The target is the addiction module toxin RelE from Gammaproteobacteria.

Target sequence: MLRIFETKYFYKWAEAHNIEDNSLVKAIDELCYGNTDGDLGGFLHKKRVARQGQGKSKGYRTIIALKIDEKAFFVYGFAKNDLGNIDTKTLKAFKQLAKDFMSMNNTQIELALSNKELFEVDNHGKK

Starting nanobody, numbered sequentially along the chain: EVQLVESGGGLVQAGGSLRLSCVASGIGTLNSFMAWYRQPPGNERDWVATILWGVTNTADSVKGRFTVSRDNAKNTLYLQMNSLEPEDTATYYCWDFLVIIWGQGTLVTVSS

The two are predicted to dock like this:
């Protein structure tokens, strides 16, 4: 079963914007089937997440690091009005951060969860 | 408003050492996910090291010579650079994941 994580920064942002865990699980499921709003290279994807009670076209954009069949990290979120062009050097930095997350072993992940640097999304609900 | 300020750069002879500092100004800004990058003259900005709360990764080209660390009490990120070589000549930047900003950079020149 694919494990889904949020950085503490995404977790706080998601709570502030009333984004439910089932919306996060749905977004990851769609990415695993190839439904992305932008493949940024490496492990990195843009993906819209619906606002509560609204369709995806009015949803928030997120940056997700995904390794198929293994793990996904919600890294950053944008409100639609906060969207600007991500420059090349910043995109390169996000790509390296995705690699850094994917290089964490299980012990490092469990420590990050214990220290509340990462939060795990419950992913054993129905598809 | 958050700004990142790098310091500690300068001219040093090959084999020498420098410690770079990155101080965040503004409220609540030095976070768990930060990195050092460097841009050699006329080249792209290259990854040097990342710190994820307490986990560090370092580029192979500087592994064993450079160490990233953080002092949360001083709101400061450090890069300890030892056994410097002329190819380490670059402007060094810190990067903050949370606010998605770069510092202004500090120039390191390593002479042979």
């Amino acid at each position: 079963m694919l494990r889904i994580f949020e950085t503490k920064y995404f977790y706080k942002w998601a709570e502030a914007h009333n984004i439910e865990d089932n919306s996060l699980v749905k977004a990851i499921d769609e990415l695993c089937y190839g439904n992305t709003d932008g493949d940024l290279g490496g492990f990195l994807h843009k993906k819209r997440v619906a606002r509560q009670g609204q369709g995806k076209s009015k949803g928030y954009r997120t940056i997700i690091a995904l390794k198929i069949d293994e793990k996904a990290f919600f890294v950053y979120g944008f409100a639609k009005n906060d969207l600007g062009n991500i420059d090349t050097k910043t995109l390169k930095a996000f790509k390296q951060l995705a690699k850094d997350f994917m290089s964490m072993n299980n012990t490092q992940i469990e420590l990050a969860l214990s220290n509340k640097e990462l939060f795990e999304v419950d992913n054993h609900g129905k598809k | 408003e958050v700004q990142l300020v790098e310091s500690g750069g300068g001219l040093v002879q090959a084999g020498g050492s420098l410690r770079l500092s990155c101080v965040a100004s503004g409220i609540g800004t030095l976070n768990s996910f930060m990195a050092w990058y460097r841009q050699p003259p006329g080249n792209e900005r290259d990854w040097v090291a990342t710190i994820l709360w307490g986990v560090t990764n370092t580029a192979d080209s500087v592994k064993g010579r450079f160490t990233v660390s953080r002092d949360n009490a001083k709101n400061t990120l450090y890069l300890q650079m030892n056994s410097l070589e002329p190819e380490d000549t670059a402007t060094y930047y810190c990067w903050d994941f949370l606010v998605i900003i770069w510092g202004q950079g500090t120039l390191v020149t390593v002479s042979s």

Every structure here was predicted, and every binding outcome was computed from those models rather than measured.

## Mutant 1: Ser32→Met/Phe33→Asn/Leu52→Asp

In the starting binder, Ser32 of CDR1 hydrogen-bonded to target Glu117, Phe33 lay against target Thr7 and Phe101, and Leu52 of CDR2 against target Asp100 and Met104. In this mutant, predicted recognition of the target was far poorer than in the starting design. No reliable pose emerged. Replacing two hydrophobic side chains, one with a carboxylate near target Asp100, may have been responsible.

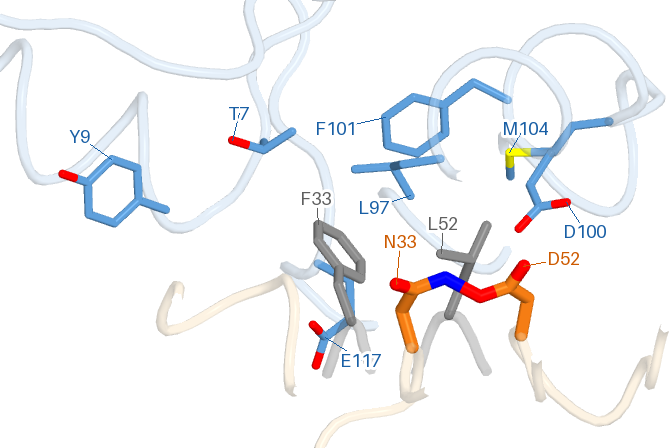
Leu52→Asp and Phe33→Asn near target Asp100, Phe101 and Met104, with old side chains gray, new ones orange and target residues blue. These views use one predicted model apiece and draw its polar contacts as dashes; the description keeps to bonds found in a majority of the models.

## Mutant 2: Thr50→Asn/Phe97→Leu

Thr50 in CDR2 hydrogen-bonded to target Asp100, while Phe97 in CDR3 rested on target Val75, Phe94 and Leu97. The predicted binding outlook was negative relative to the running best. Asn50 kept the bond to Asp100, although binder Asn57 lost its own. Leu97 touched only target Thr7 and Leu97, suggesting that it filled this patch less well than a ring.

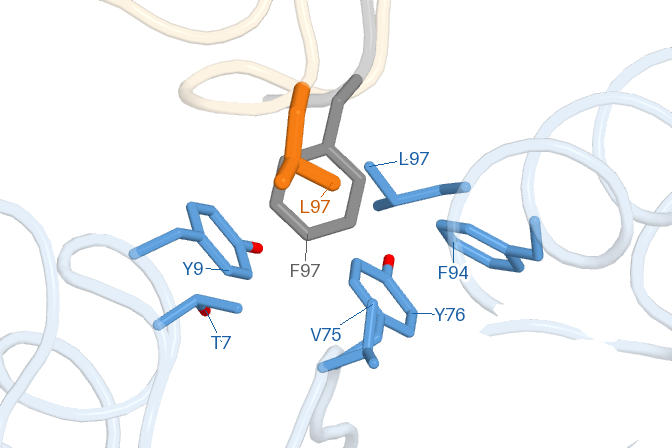
Phe97→Leu among target Thr7, Val75, Phe94 and Leu97.

## Mutant 3: Ser32→Thr/Trp53→Tyr

Ser32 bonded to target Glu117, and Trp53 in CDR2 covered target Ala112 and Glu117. Together, the substitutions reduced predicted affinity. Thr32 retained the hydrogen bond and Tyr53 kept both partners, so the contacts do not explain the decline.

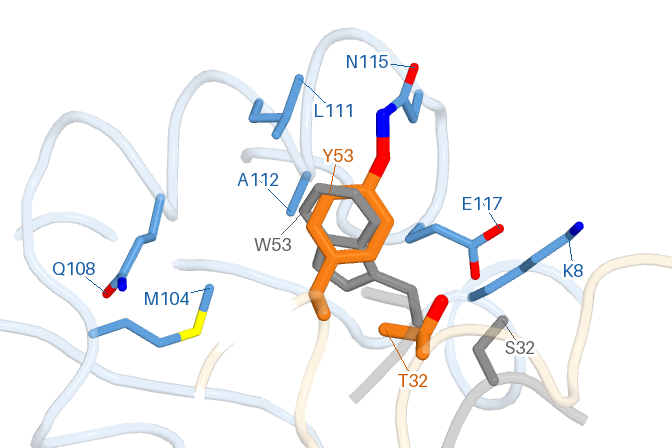
Trp53→Tyr and Ser32→Thr beside target Ala112 and Glu117.

## Mutant 4: Phe33→Tyr/Leu52→Thr/Phe97→Arg

The old residues, one from each CDR, met a largely hydrophobic target surface including Val75, Phe94, Leu97, Phe101 and Met104. The binder bearing these mutations was predicted to underperform the running best by a wide margin. It could not be placed with confidence. Burying arginine's charge is a plausible cause, though its effect cannot be separated from the other two.

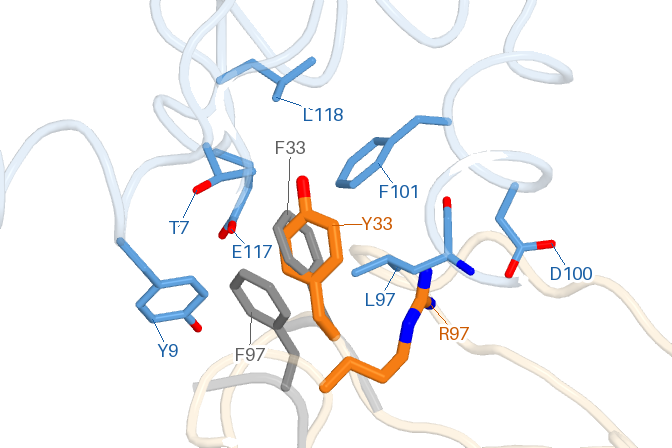
Phe97→Arg and Phe33→Tyr, overlaid on the earlier design's pose, near target Thr7, Leu97 and Phe101.

## Mutant 5: Asn31→Gly/Val55→Asp

Asn31 in CDR1 had no stable partner, and Val55 in CDR2 touched target Gln108. In this mutant, modelled recognition was poorer than in the running best. Asp55 gained a hydrogen bond to Gln108, while binder Trp53 shifted from target Ala112 to Asn115. The new bond may not have repaid the cost of stripping water from a carboxylate, and glycine may have loosened CDR1.

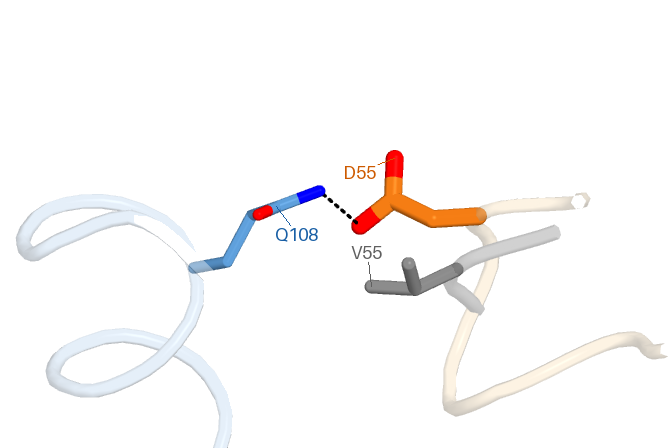
Val55→Asp next to target Gln108.

## Mutant 6: Leu52→Glu/Asn57→Leu/Ile100→Met

In CDR2, Leu52 touched target Asp100 and Met104, and Asn57 hydrogen-bonded to target Asp100 and Ser103. Ile100 in CDR3 leaned on target Tyr76 and Phe94. The computed binding outlook was strongly negative. With no dependable pose, the cause is uncertain, but leucine cannot make asparagine's side-chain hydrogen bonds, and Glu52 would bring negative charge toward target Asp100.

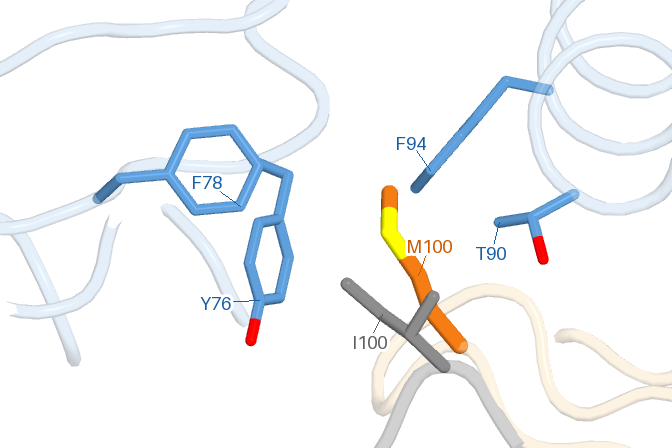
Ile100→Met, overlaid on the earlier design's pose, near target Tyr76 and Phe94.

## Mutant 7: Asn31→Tyr/Val55→Asp/Phe97→Val

Asn31 was unengaged, Val55 met target Gln108, and Phe97 spanned target Val75, Phe94 and Leu97. These substitutions sharply reduced expected affinity. Tyr31 and Asp55 formed hydrogen bonds to target Lys8 and Gln108, respectively, but Val97 reached only target Leu97, and binder Asn57 lost its bond to target Asp100. The added polar contacts apparently could not offset these losses.

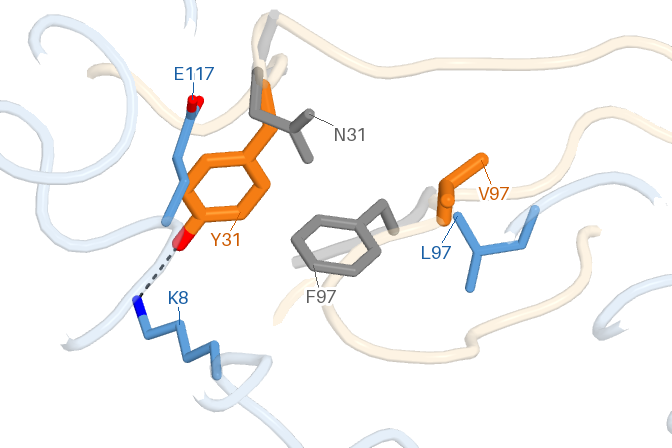
Phe97→Val and Asn31→Tyr near target Lys8, Leu97 and Glu117, with the old binder overlaid on the new pose.

## Mutant 8: Gly54→Asp/Val55→Phe/Leu98→Asn

Gly54 in CDR2 made no lasting contact, Val55 touched only target Gln108, and Leu98 in CDR3 lay against target Tyr9. The binder bearing these mutations outperformed the running best in the prediction, and all three were carried forward.

Phe55 spread across target Asp100, Ser103, Met104 and Gln108, whereas Asp54 only grazed target Gln108 and Leu111. Asn98 met target Lys8 and hydrogen-bonded to target Glu117, and binder Asn31 gained a bond to Lys8. The ring's broader coverage and the new polar links could both have helped.

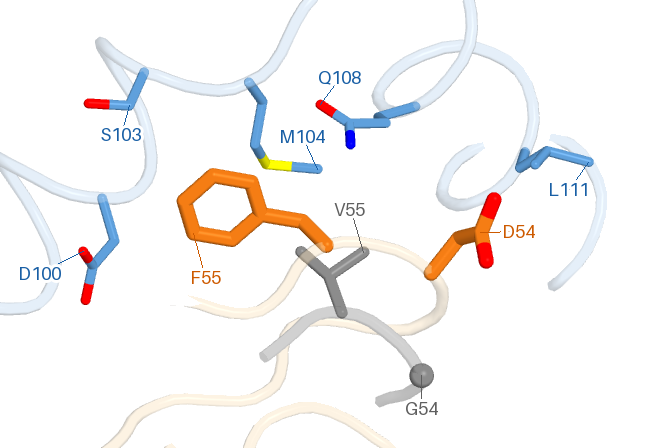
Val55→Phe and Gly54→Asp beside target Asp100, Ser103, Met104, Gln108 and Leu111.

## Mutant 9: Leu30→Pro/Phe55→Thr/Asn98→Gln

Leu30 in CDR1 had no regular partner, Phe55 covered the target from Asp100 to Gln108, and Asn98 linked target Lys8 and Glu117. In this mutant, predicted recognition was poorer than in the new running best. Thr55 hydrogen-bonded to Gln108 but reached nothing else, and Gln98 merely brushed target Tyr9. Losing the ring probably mattered, and glutamine's extra methylene may have misplaced its amide.

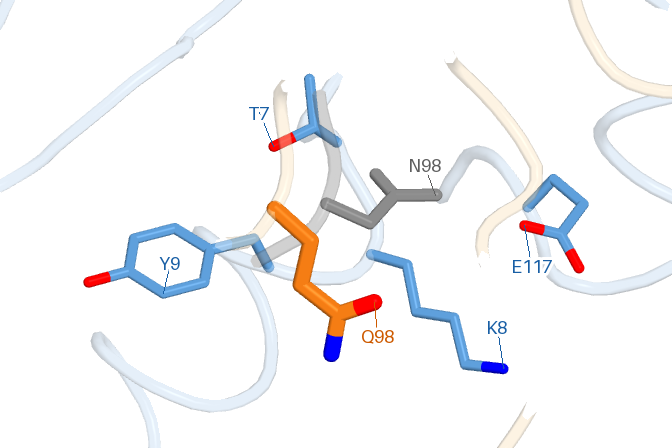
Asn98→Gln near target Lys8, Tyr9 and Glu117.

## Mutant 10: Leu30→Asn/Phe55→Ser/Trp95→Arg

Leu30 was unengaged, Phe55 lay over target Met104 and its neighbours, and Trp95 in CDR3 sat on target Thr90 and Ala93. The modelled binding outlook was strongly negative. No trustworthy pose was found, perhaps because two aromatic surfaces vanished at once and a charge arrived at a mostly nonpolar site.

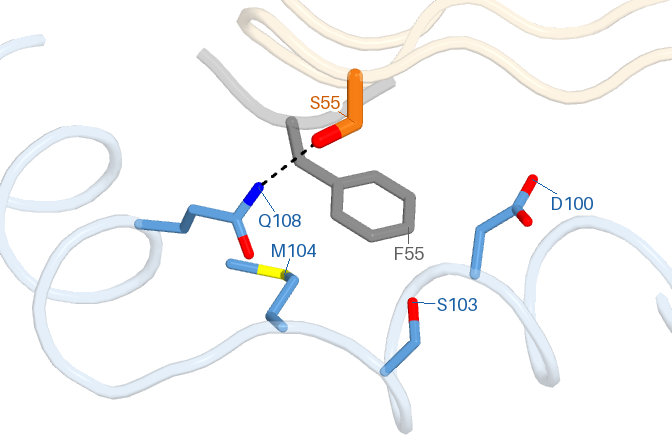
Phe55→Ser with target Asp100, Ser103, Met104 and Gln108.

## Mutant 11: Thr29→Ala/Ser32→Asn/Leu52→Val

Thr29 in CDR1 had no stable contact, Ser32 bonded to target Glu117, and Leu52 now touched target Leu97, Asp100, Phe101 and Met104. The substitutions lowered predicted affinity. Ala29 stayed unengaged and Asn32 preserved the bond, but Val52 kept only Met104. The shorter side chain at 52 is therefore the likeliest cause.

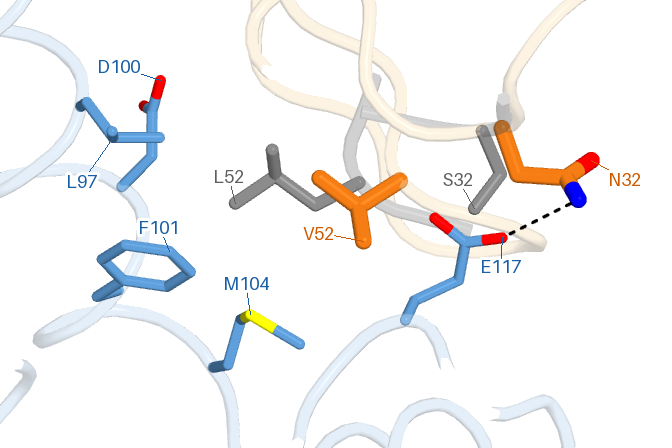
Leu52→Val and Ser32→Asn near target Phe101, Met104 and Glu117.

## Mutant 12: Phe55→Leu/Asn57→Lys

Phe55 covered target Asp100, Ser103, Met104 and Gln108, and Asn57 hydrogen-bonded to that same aspartate. The binder bearing this pair was computed to underperform the running best. Lys57 formed a salt bridge with Asp100, but Leu55 retained only Gln108, and binder Leu52 lost target Leu97 and Phe101. Surface salt bridges compete with water, so this one may have been worth less than the lost packing.

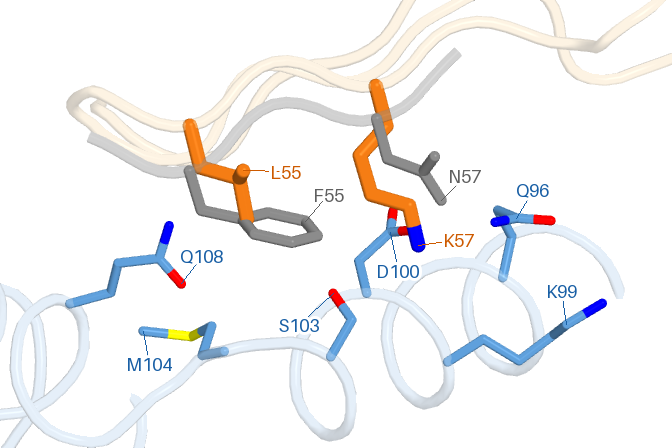
Phe55→Leu and Asn57→Lys beside target Asp100, Met104 and Gln108.

## Mutant 13: Leu30→Glu/Leu52→Asp/Asn57→Phe

Leu30 lacked a partner, Leu52 occupied the patch around target Phe101 and Met104, and Asn57 bonded to target Asp100. The predicted binding outlook was negative. Glu30 made a backbone hydrogen bond with target Lys8, and Phe57 lay on Asp100 and Met104 without the former bond. Asp52 left the hydrophobic patch and sat close to target Glu117, where like charges probably repelled.

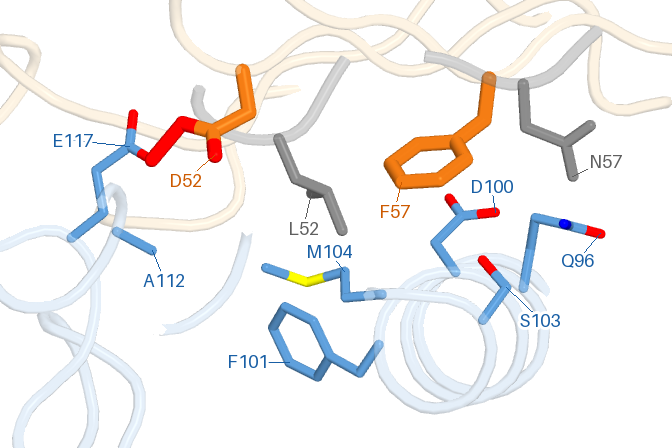
Leu52→Asp and Asn57→Phe near target Asp100, Met104 and Glu117.

## Mutant 14: Phe33→Trp/Leu52→Ile/Phe55→Ile

Phe33 touched target Phe101, Glu117 and Leu118, while Leu52 and Phe55 shared target Asp100 and Met104. These substitutions greatly reduced computed affinity. Trp33 kept the same partners, but Ile52 only skimmed Asp100 and Ile55 reached just target Gln108. Hydrophobicity alone seems insufficient here, and isoleucine, which branches close to the backbone, may have had an unsuitable shape.

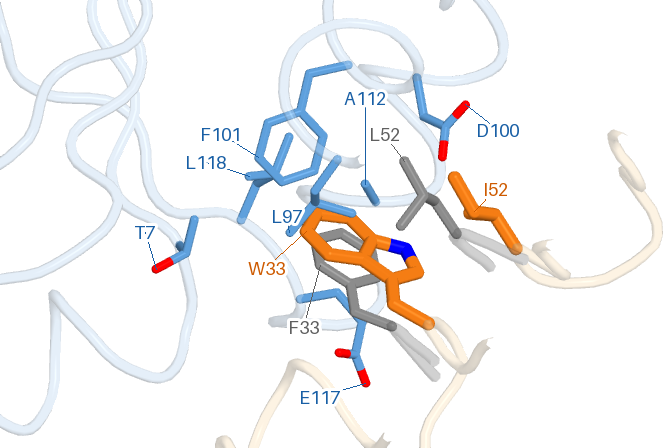
Phe33→Trp and Leu52→Ile among target Asp100, Phe101, Glu117 and Leu118.

## Mutant 15: Thr29→Asn/Leu30→Gln/Phe33→Pro

Of these CDR1 residues, only Phe33 consistently met the target, at Phe101, Glu117 and Leu118. In this mutant, predicted recognition was about equal to that of the running best, which was retained. Pro33 made only a glancing contact with target Leu97, but binder Trp53 picked up target Phe101 and Met104, and binder Asn31 switched its hydrogen bond from target Lys8 to Glu117. These neighbours may have compensated for the missing ring.

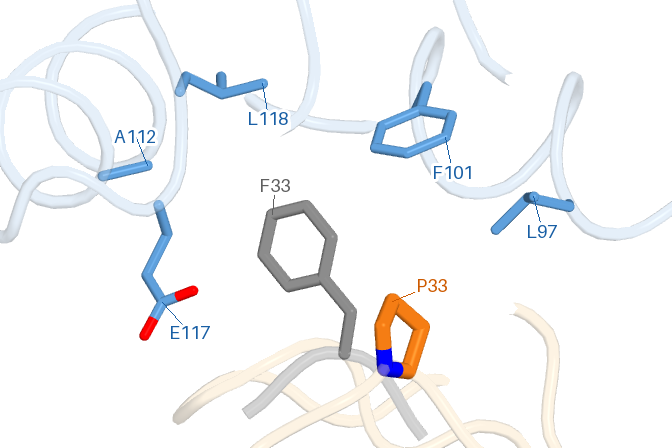
Phe33→Pro near target Leu97, Phe101 and Glu117.

## Mutant 16: Leu52→Phe/Phe97→His

Leu52 lay against target Leu97, Asp100, Phe101 and Met104, while binder Phe97 touched only target Leu97 in the running best. The binder bearing both mutations was predicted to outperform the running best, and both were kept.

Phe52 spanned target Phe101, Met104, Ala112 and Glu117. His97 nestled among target Thr7, Val75, Phe94 and Leu97, hydrogen-bonding to Thr7 and the backbone of Val75. Histidine plausibly suited this site by combining a flat ring with polar nitrogens, although neither mutation was tested alone.

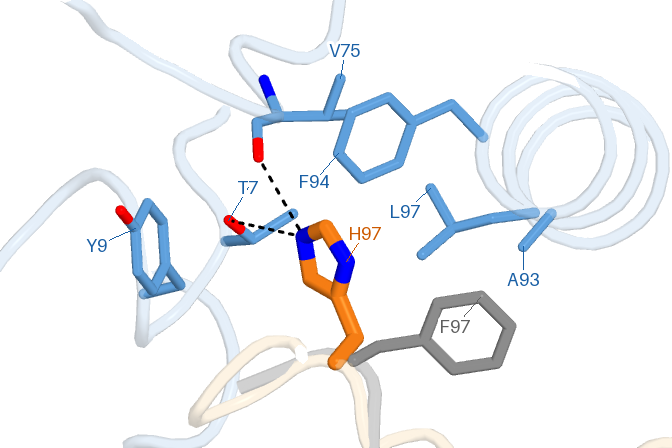
Phe97→His among target Thr7, Val75, Phe94 and Leu97.

## The final design

The overall best was mutant 16, which carried Leu52→Phe/Gly54→Asp/Val55→Phe/Phe97→His/Leu98→Asn. It had a confidently modelled interface and was predicted to bind far better than the starting design.

Final sequence: EVQLVESGGGLVQAGGSLRLSCVASGIGTLNSFMAWYRQPPGNERDWVATIFWDFTNTADSVKGRFTVSRDNAKNTLYLQMNSLEPEDTATYYCWDHNVIIWGQGTLVTVSS

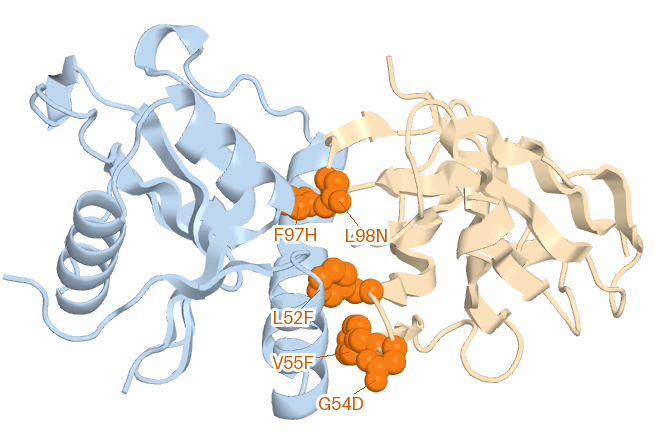
The whole final complex, with the target pale blue, the binder pale orange and side chains that differ from the start as orange spheres.

## What this target wants from a binder

The predictions favored an aromatic CDR2, with Phe52, Trp53 and Phe55 covering the target surface around Phe101, Met104, Gln108 and Ala112. In CDR3 they favored a ring able to hydrogen-bond at 97 and a short amide at 98, within reach of target Glu117. Binder Thr50 and Asn57 supplied small polar partners for target Asp100. CDR1 seemed less decisive, since Phe33 was dispensable in one combination.

Binder Trp95 and Ile100 provided hydrophobic packing around target Phe94. The unmutated framework held the target helix from Lys89 to Gln96 through Tyr37, Arg45, Trp47 and Trp102, while its Glu44 and Asp46 formed salt bridges with target Lys92.

The predictions disfavored designs with acidic or beta-branched residues at binder position 52, smaller replacements for Phe55, aliphatic residues at 97, or arginine at 95 or 97. Because mutations always came in groups, these preferences are inferences, but mutants that gained a hydrogen bond or salt bridge while giving up packing at 52, 55 or 97 were repeatedly predicted to bind less well.